Substitutions in an antibody Fv against a TGS domain-containing protein

The target is a TGS domain-containing protein from Desulfuromonadia: MQVRVKLVGVFKIDRFRQEMCDYPEGITVMEVARQLGLSEKILGIALINGVHSGFDSILQDGDDLTLMPILEGG

The starting Fv, numbered sequentially along each chain: VH: EVQLVESGGGLVQPGGSLRLSCSASGFIFKYFYMHWVRQVPGKGLVWISFTSGSGDKIAYADSVRGRFIISRDNAKNTLYLEMNNLRGEDTAVYYCARMNIYEYDWGQGTLVTVSS VL: DIQLTQSPDSLAVSLGERATINCKSSQSVYSEEVKLNLLNWYQQRPGQPPRLLIHWGSTRASGVPDRFSGSGFGTDFTLTITSLQAEDVAIYYCQQTLGYPRTFGQGTKLEIK

In silico complex, binder last:
């Protein structure tokens, strides 16, 4: 299945800003993040089709996934 | 577990050519920029080139531009460096590297010696 | 190009004591886009590839002991090694990742006194 993956901030450095990626059915947000080398320690917000979603959420064909790092707070 | 294994180094005369390979495993190769970095024995680290995951973005250090060609084969999980018109100053250990913000992986290196 | 200059070029420190290595950049390596200093520290033991110690100026990489710490901002950065141990004998490099070409400091050789 295909998912459009958008990376924000530091996540796009030496990766990509946005790519159409192929994944097996049933893949979770966390599994996609791990494939991209994004640590659980720095993973902040996931949006599926613009909606804030949990890291255990299952992706669907044609989804837009946005991954954002933990925001810097004082 | 991430592994990067370089090969293709050796002894070559000035003006000669070599092609280095780097076999990658343990990660989805096509998603990552890949880099070549060299180190003259007893000296510091010098970045020489990158290619983006798709291969559509490529850059070189000035010292190798026009002589070295970076490429990748995502079906084979392999990074390449074609080195042409080699000079004595190209003598170094050549490292294949993945240098992203959180995951930094280096191979063991392959030695290229350019000597008459 | 962003040039990085380390000081000293070499130092000898007694076991259990503190070593301090400085890295100065010719221009700021602070990224406004991501609000981080894009500066790394590596350890390279003889015959081995570099090992990441610190990224973003001050964040320890996974598995790096607490005795390694990084500090600094913009153009001036410091790697500090407390309670020095024999296995810390290595060459240490800073690296910037703000721009291309990626550049490294010239290296600092650390020895046991």
């Amino acid at each position: 299945m295909q998912v459009r993956v958008k990376l924000v901030g530091v996540f796009k450095i030496d990766r990509f800003r946005q790519e159409m990626c192929d994944y097996p059915e049933g893949i979770t947000v966390m599994e996609v993040a791990r494939q991209l080398g994004l640590s659980e320690k720095i993973l902040g917000i996931a949006l599926i089709n613009g909606v804030h979603s949990g890291f255990d959420s299952i992706l669907q064909d044609g989804d837009d996934l946005t991954l954002m790092p933990i925001l810097e707070g004082g | 577990e991430v592994q990067l294994v370089e090969s293709g180094g050796g002894l070559v005369q000035p003006g000669g050519s070599l092609r280095l390979s780097c076999s990658a495993s343990g990660f989805i190769f096509k998603y990552f920029y890949m880099h070549w970095v060299r180190q003259v024995p007893g000296k510091g680290l010098v970045w020489i080139s990158f290619t983006s995951g798709s291969g559509d973005k490529i850059a070189y250090a000035d010292s190798v531009r026009g002589r070295f060609i970076i490429s990748r084969d995502n079906a084979k999980n392999t990074l390449y460096l074609e080195m042409n018109n080699l000079r004595g100053e190209d003598t170094a250990v050549y490292y294949c590297a993945r240098m992203n913000i959180y995951e930094y992986d280096w191979g063991q290196g392959t030695l290229v010696t350019v000597s008459s | 190009d962003i040039q990085l200059t380390q000081s000293p070029d070499s130092l000898a420190v007694s076991l259990g004591e503190r070593a301090t290595i400085n890295c100065k950049s010719s221009q700021s390596v602070y990224s406004e886009e991501v609000k981080l200093n894009l500066l790394n520290w590596y350890q390279q033991r003889p015959g081995q590839p570099p090992r990441l110690l610190i990224h973003w100026g001050s964040t320890r990489a996974s598995g790096v002991p607490d005795r390694f710490s990084g500090s600094g901002f913009g153009t001036d950065f410091t790697l500090t090694i407390t309670s020095l141990q024999a296995e810390d004998v290595a060459i240490y490099y800073c690296q910037q990742t703000l721009g291309y070409p990626r550049t490294f400091g010239q290296g600092t050789k650390l020895e046991i006194k």

All structures and effects on binding described here are computed predictions, not laboratory measurements.

1. Heavy I28→S + heavy Y31→E + heavy F32→N + light E33→Q may make the Fv a less potent binder than the starting design, our first template. The substitutions make CDR-H1 more polar and remove a charge from CDR-L1, but neither design is placed reliably on the target, so contacts cannot explain the result. The template stays.

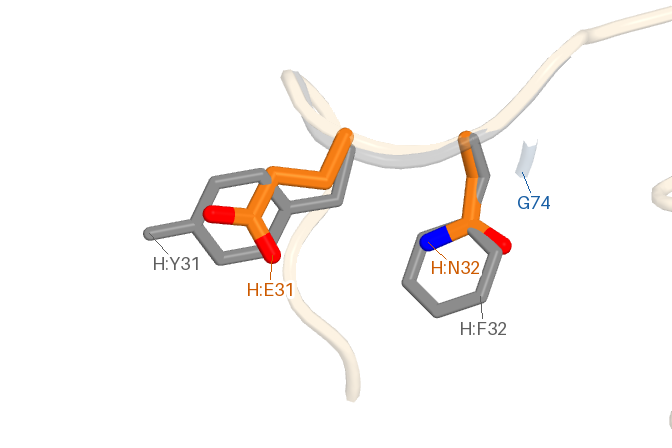
Heavy Y31→E + heavy F32→N near target G74, with the template laid onto the variant's pose (old side chains gray, new ones orange, target residues blue). Dashes in these pictures mark polar contacts in a single prediction; the text counts only contacts that most of the models share.

2. With heavy I101→D, the Fv is expected to bind more tightly. It now settles into a defined pose, in which this CDR-H3 aspartate forms a salt bridge with target R15 and rests against target F11. Isoleucine offers arginine no charge to pair with, so the carboxylate plausibly anchors the loop. This variant becomes the template.

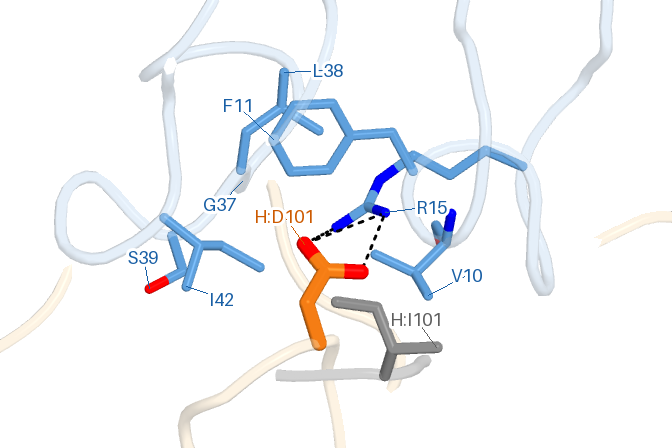
Heavy I101→D among target V10, F11, R15, G37, L38, S39 and I42.

3. Heavy Y102→I + light E33→D is predicted to leave the Fv a far stronger binder. In CDR-H3, the isoleucine lies against target K41 and I42, as the tyrosine does. In CDR-L1, the shorter acid keeps the salt bridge to target K12, and elsewhere heavy D101 gains contact with target S39. A smaller aliphatic residue may let CDR-H3 seat more closely, though this variant cannot apportion the credit. Both substitutions are carried forward.

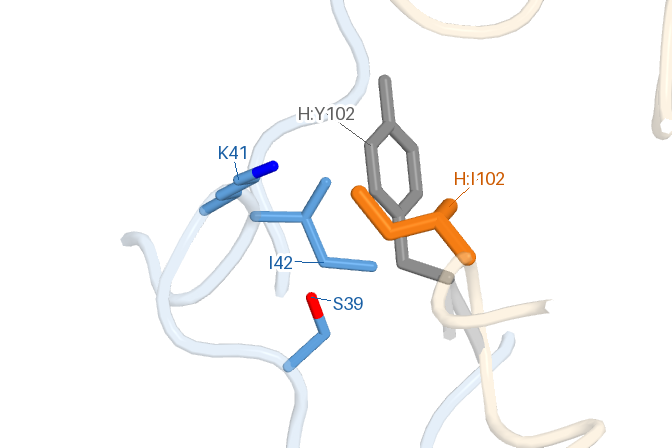
Heavy Y102→I beside target S39, K41 and I42.

4. With heavy D101→V + light L38→Y, the modelled Fv holds the target far less firmly and no longer has a dependable pose. Valine cannot reproduce the aspartate's salt bridge to target R15 or its hydrogen bond to the backbone of target S39. Tyrosine may also crowd the spot where light L38, in CDR-L1, meets target I13. Either could contribute, and neither is kept.

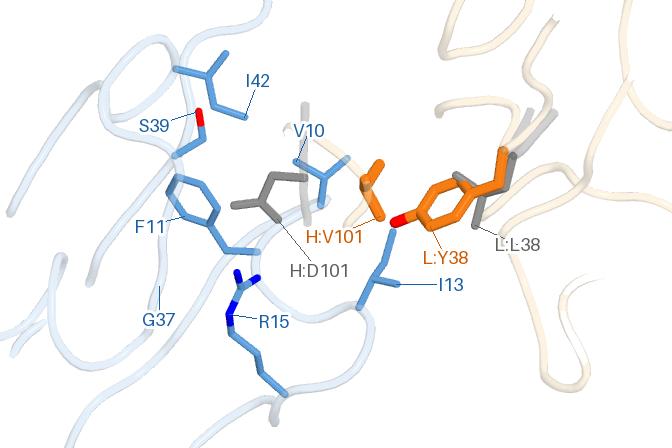
Heavy D101→V + light L38→Y laid onto the template's pose, near target F11, I13, R15 and S39.

5. Heavy Y33→W + heavy Y104→H + light T97→R + light G99→S, placed in the template, shifts predicted binding favorably. In CDR-L3, light R97 forms a salt bridge with target D14, whereas the threonine has no lasting contact. In CDR-H1, heavy W33 still lies against that aspartate, although the tyrosine's hydrogen bond to its backbone goes. Heavy 104 and light 99 make no persistent contact before or after. Better enclosure of target D14 is a reasonable explanation, but the substitutions are not separated here, and all four enter the template.

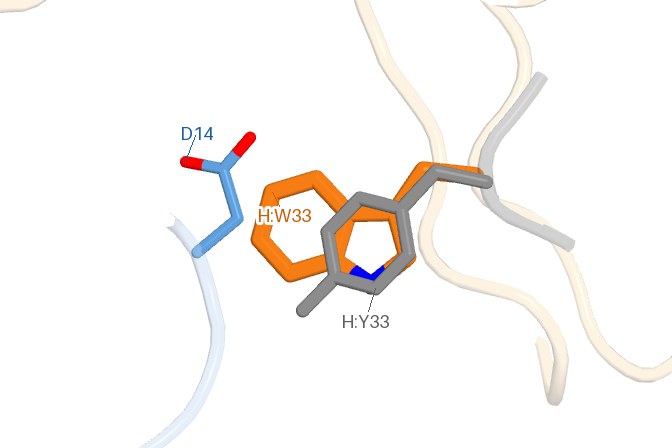
Heavy Y33→W beside target D14.

6. Heavy W33→K may render the Fv far less potent at binding than the template. The indole's contact with target D14 is given up, and the placement becomes uncertain. A lysine near an aspartate looks attractive, but a flexible charged chain apparently cannot stand in for a broad, rigid ring. Tryptophan stays.

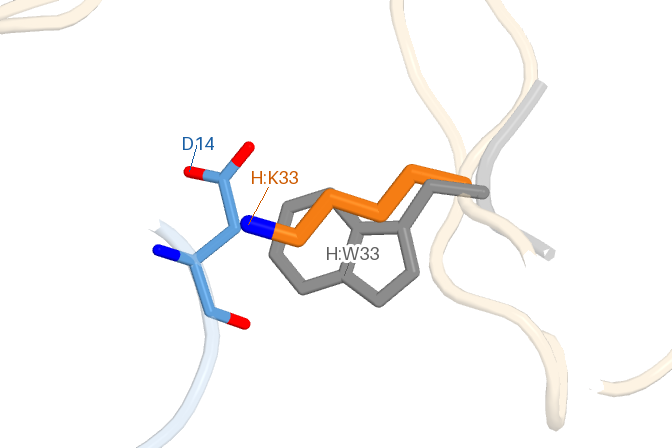
Heavy W33→K laid onto the template's pose, beside target D14.

7. With heavy Y31→F + heavy N100→T + light L38→I + light R97→H, binding is expected to be much weaker. The pose shifts, taking heavy 31 from target R34 and Q35 over to F16, C21 and L36. Heavy T100 keeps the asparagine's hydrogen bond to target R15 but loses those to S39 and the G37 backbone. Light I38 only grazes target V10 and I13, and light H97 offers target D14 a hydrogen bond in place of a salt bridge. Heavy D101 also lets go of target F11 and the S39 backbone. Together, these modest substitutions seem to unravel the polar network, and none is kept.

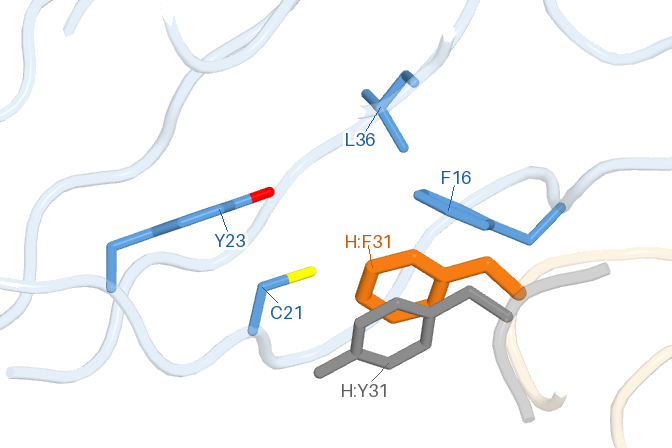
Heavy Y31→F near target F16, C21, Y23 and L36, with the template laid onto the variant's pose.

8. Light R60→T + light Y100→K leaves the Fv a far weaker binder in the prediction. Light R60, in CDR-L2, only brushes target G74, whereas light Y100, in CDR-L3, both leans on target D14 and hydrogen-bonds to it. Neither replacement engages the target steadily. Heavy E103 also loses its packing against target S39, as does light V34 against target V10. The tyrosine looks the greater loss, given its fuller contact. The template is unchanged.

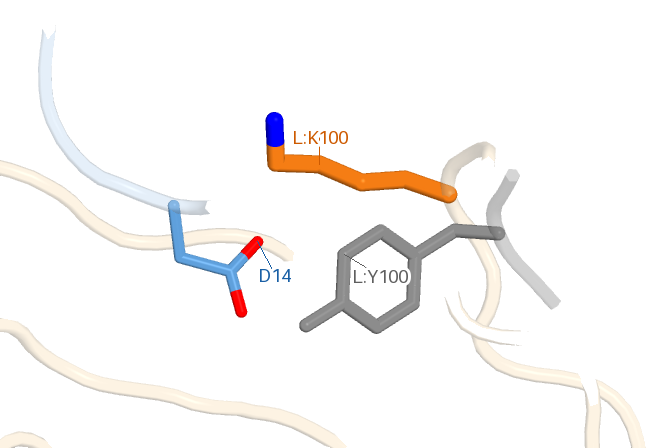
Light Y100→K beside target D14.

9. With heavy Y31→H + heavy D101→Q + light D33→E + light W56→I, the Fv is computed to grip the target much less firmly. No trustworthy pose emerges, so we can only consider what is given up. Glutamine removes the charge facing target R15, and isoleucine replaces the CDR-L2 indole that covers target V10 and L71. Heavy 31 against target R34 and Q35, and light 33 against target K12, are altered too. The cause cannot be assigned, and the variant is dropped.

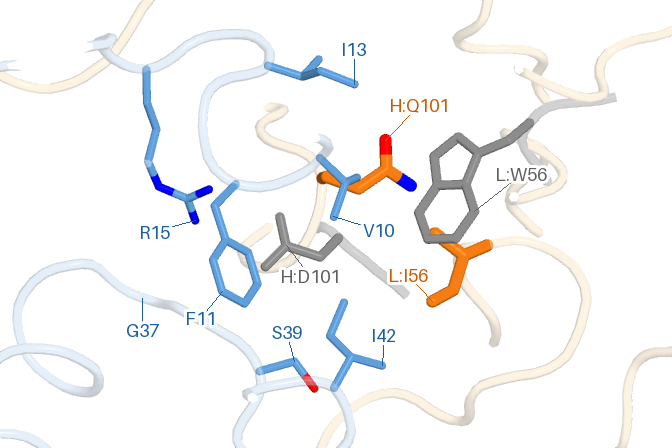
Heavy D101→Q + light W56→I near target V10, F11, I13, R15 and S39.

10. Heavy E103→D + light D33→E moves predicted binding sharply in the unfavorable direction. Heavy E103, in CDR-H3, sits against target S39 and hydrogen-bonds to it, while the aspartate, a methylene shorter, merely skims target S39 and K41. Light E33 retains the salt bridge to target K12 but lacks the backbone hydrogen bond, and light V34 slips off target V10. Lost reach at heavy 103 is a plausible cause. Neither substitution is kept.

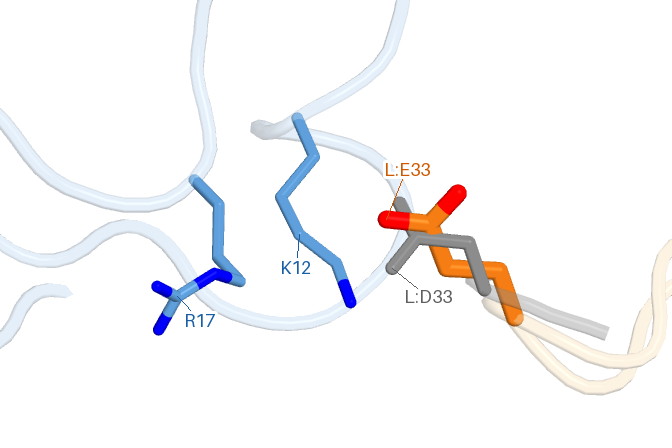
Light D33→E beside target K12 and R17.

11. Light Y100→D may make the Fv a far less potent binder. The ring contact and hydrogen bond with target D14 disappear, and light V34 again parts from target V10. Repulsion between acids could contribute, but lysine also fails to engage from this position, so the simpler inference is that the tyrosine's shape and hydroxyl matter. The template keeps it.

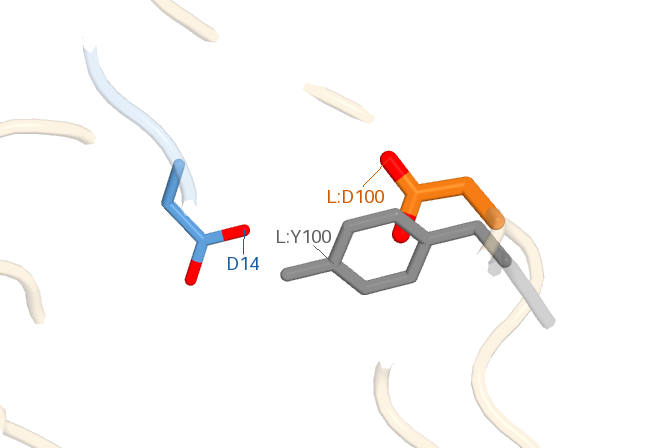
Light Y100→D beside target D14.

12. With heavy W33→Y, the Fv is expected to bind far less tightly. Restoring the starting residue removes the indole from target D14 and leaves the pose unresolved, which suggests that an aromatic ring alone is insufficient in this template. Tyrosine does support a pose before variant 5, so the need for tryptophan seems to depend on the accompanying substitutions, in a way the contacts do not explain. The reversion is rejected.

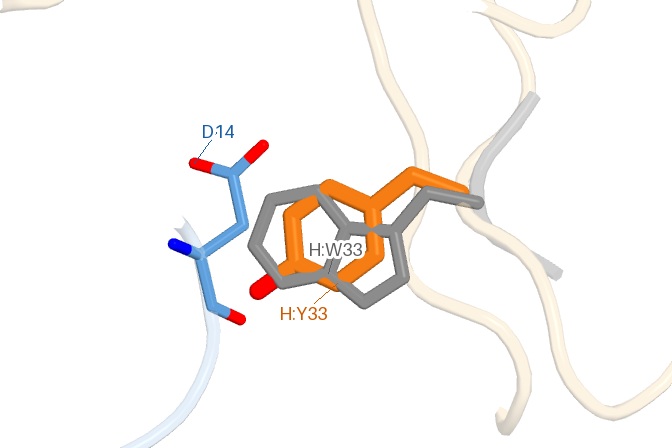
Heavy W33→Y laid onto the template's pose, beside target D14.

13. Light D33→E on its own is predicted to leave the Fv about as good a binder. The salt bridge, backbone hydrogen bond and packing with target K12 all persist, presumably because the flexible lysine accommodates either acid. That points to heavy E103→D as the main liability in variant 10 and, less directly, to heavy Y102→I as the main gain in variant 3. The template retains aspartate.

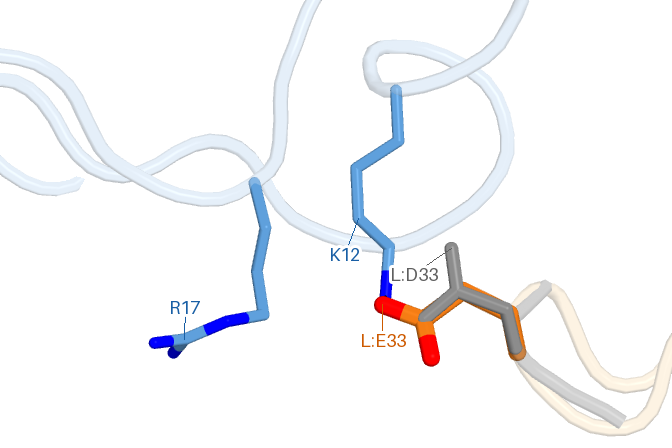
Light D33→E alone, beside target K12 and R17.

14. With light D33→W + light V34→Q + light L38→F + light R97→I, the modelled hold on the target is far looser. The salt bridges from light 33 to target K12 and from light 97 to target D14 are gone. Light Q34 still meets target G9 and V10 but leaves I13, while light F38 touches both V10 and I13. The pose shifts, with heavy Y31 moving from target R34 and Q35 to F16 and C21. Added hydrophobic bulk apparently cannot compensate for the lost charge pairs, though no substitution is isolated. The variant is set aside.

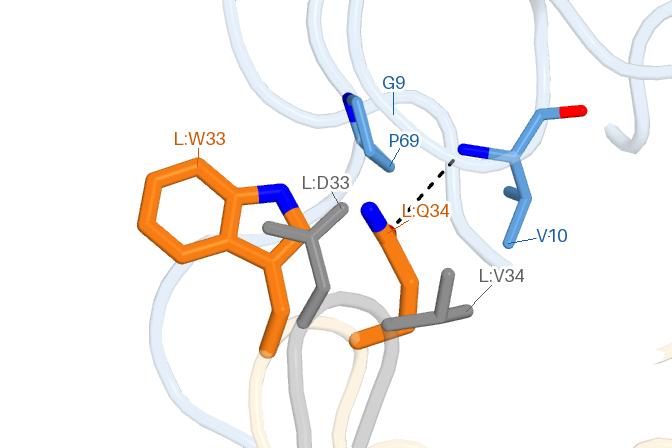
Light V34→Q + light D33→W near target G9, V10 and P69, with the template laid onto the variant's pose.

15. Heavy D101→N, placed in the template, shifts computed binding strongly for the worse. Asparagine has nearly the same shape and could still hydrogen-bond to target S39, but it cannot form a salt bridge with target R15, and the Fv is no longer placed reliably. Since designs with isoleucine, valine or glutamine here also lack a settled pose, the negative charge is very likely what counts. Aspartate stays.

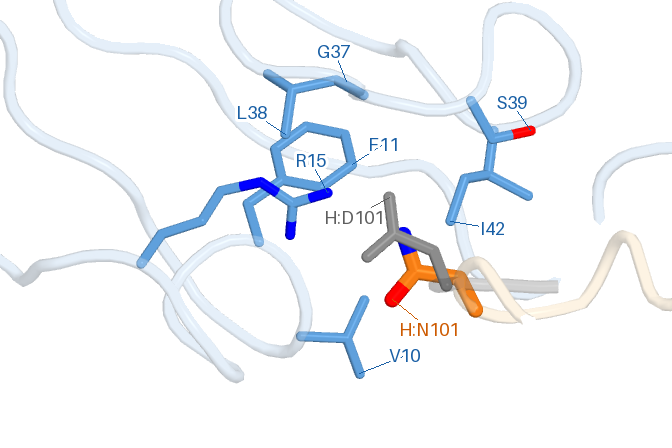
Heavy D101→N among target V10, F11, R15, G37, L38, S39 and I42.

The best design overall is variant 5, predicted to bind far better than the start. It carries heavy Y33→W + I101→D + Y102→I + Y104→H and light E33→D + T97→R + G99→S.

Its sequence: VH: EVQLVESGGGLVQPGGSLRLSCSASGFIFKYFWMHWVRQVPGKGLVWISFTSGSGDKIAYADSVRGRFIISRDNAKNTLYLEMNNLRGEDTAVYYCARMNDIEHDWGQGTLVTVSS VL: DIQLTQSPDSLAVSLGERATINCKSSQSVYSEDVKLNLLNWYQQRPGQPPRLLIHWGSTRASGVPDRFSGSGFGTDFTLTITSLQAEDVAIYYCQQRLSYPRTFGQGTKLEIK

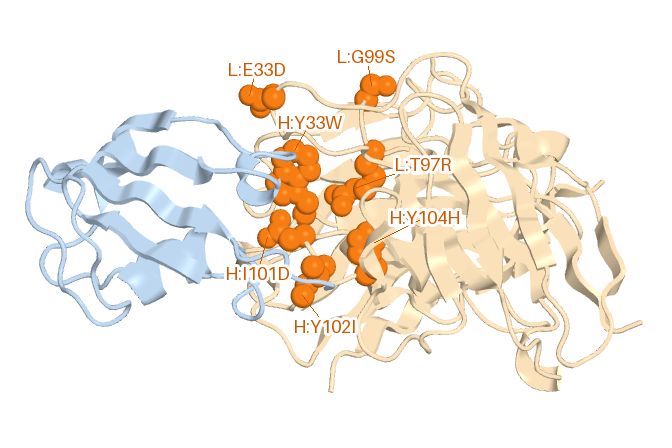
The final complex, with the target pale blue, the Fv pale orange and side chains that differ from the start as orange spheres.

Against this target, the predictions favor a polar CDR-H3 fitted to target R15 and S39. That means aspartate at heavy 101, hydrogen bonding from heavy N100, the reach of glutamate at heavy 103, and probably a compact hydrophobe at heavy 102 against target K41 and I42. They also favor surrounding target D14 with aromatic and basic side chains: heavy W33 and light Y100, R97 and R102. Target K12 accepts either acid at light 33, while nonpolar light V34, L38 and W56 cover the patch formed by target V10, I13 and L71. The preferences at heavy 100 and light 34, 38, 56 and 97 rest on contacts and combined substitutions, and light R102 is never varied. The substitutions to avoid are those that neutralize heavy 101, replace the rings at heavy 33 or light 100, or, most likely, shorten heavy 103, however conservative they look.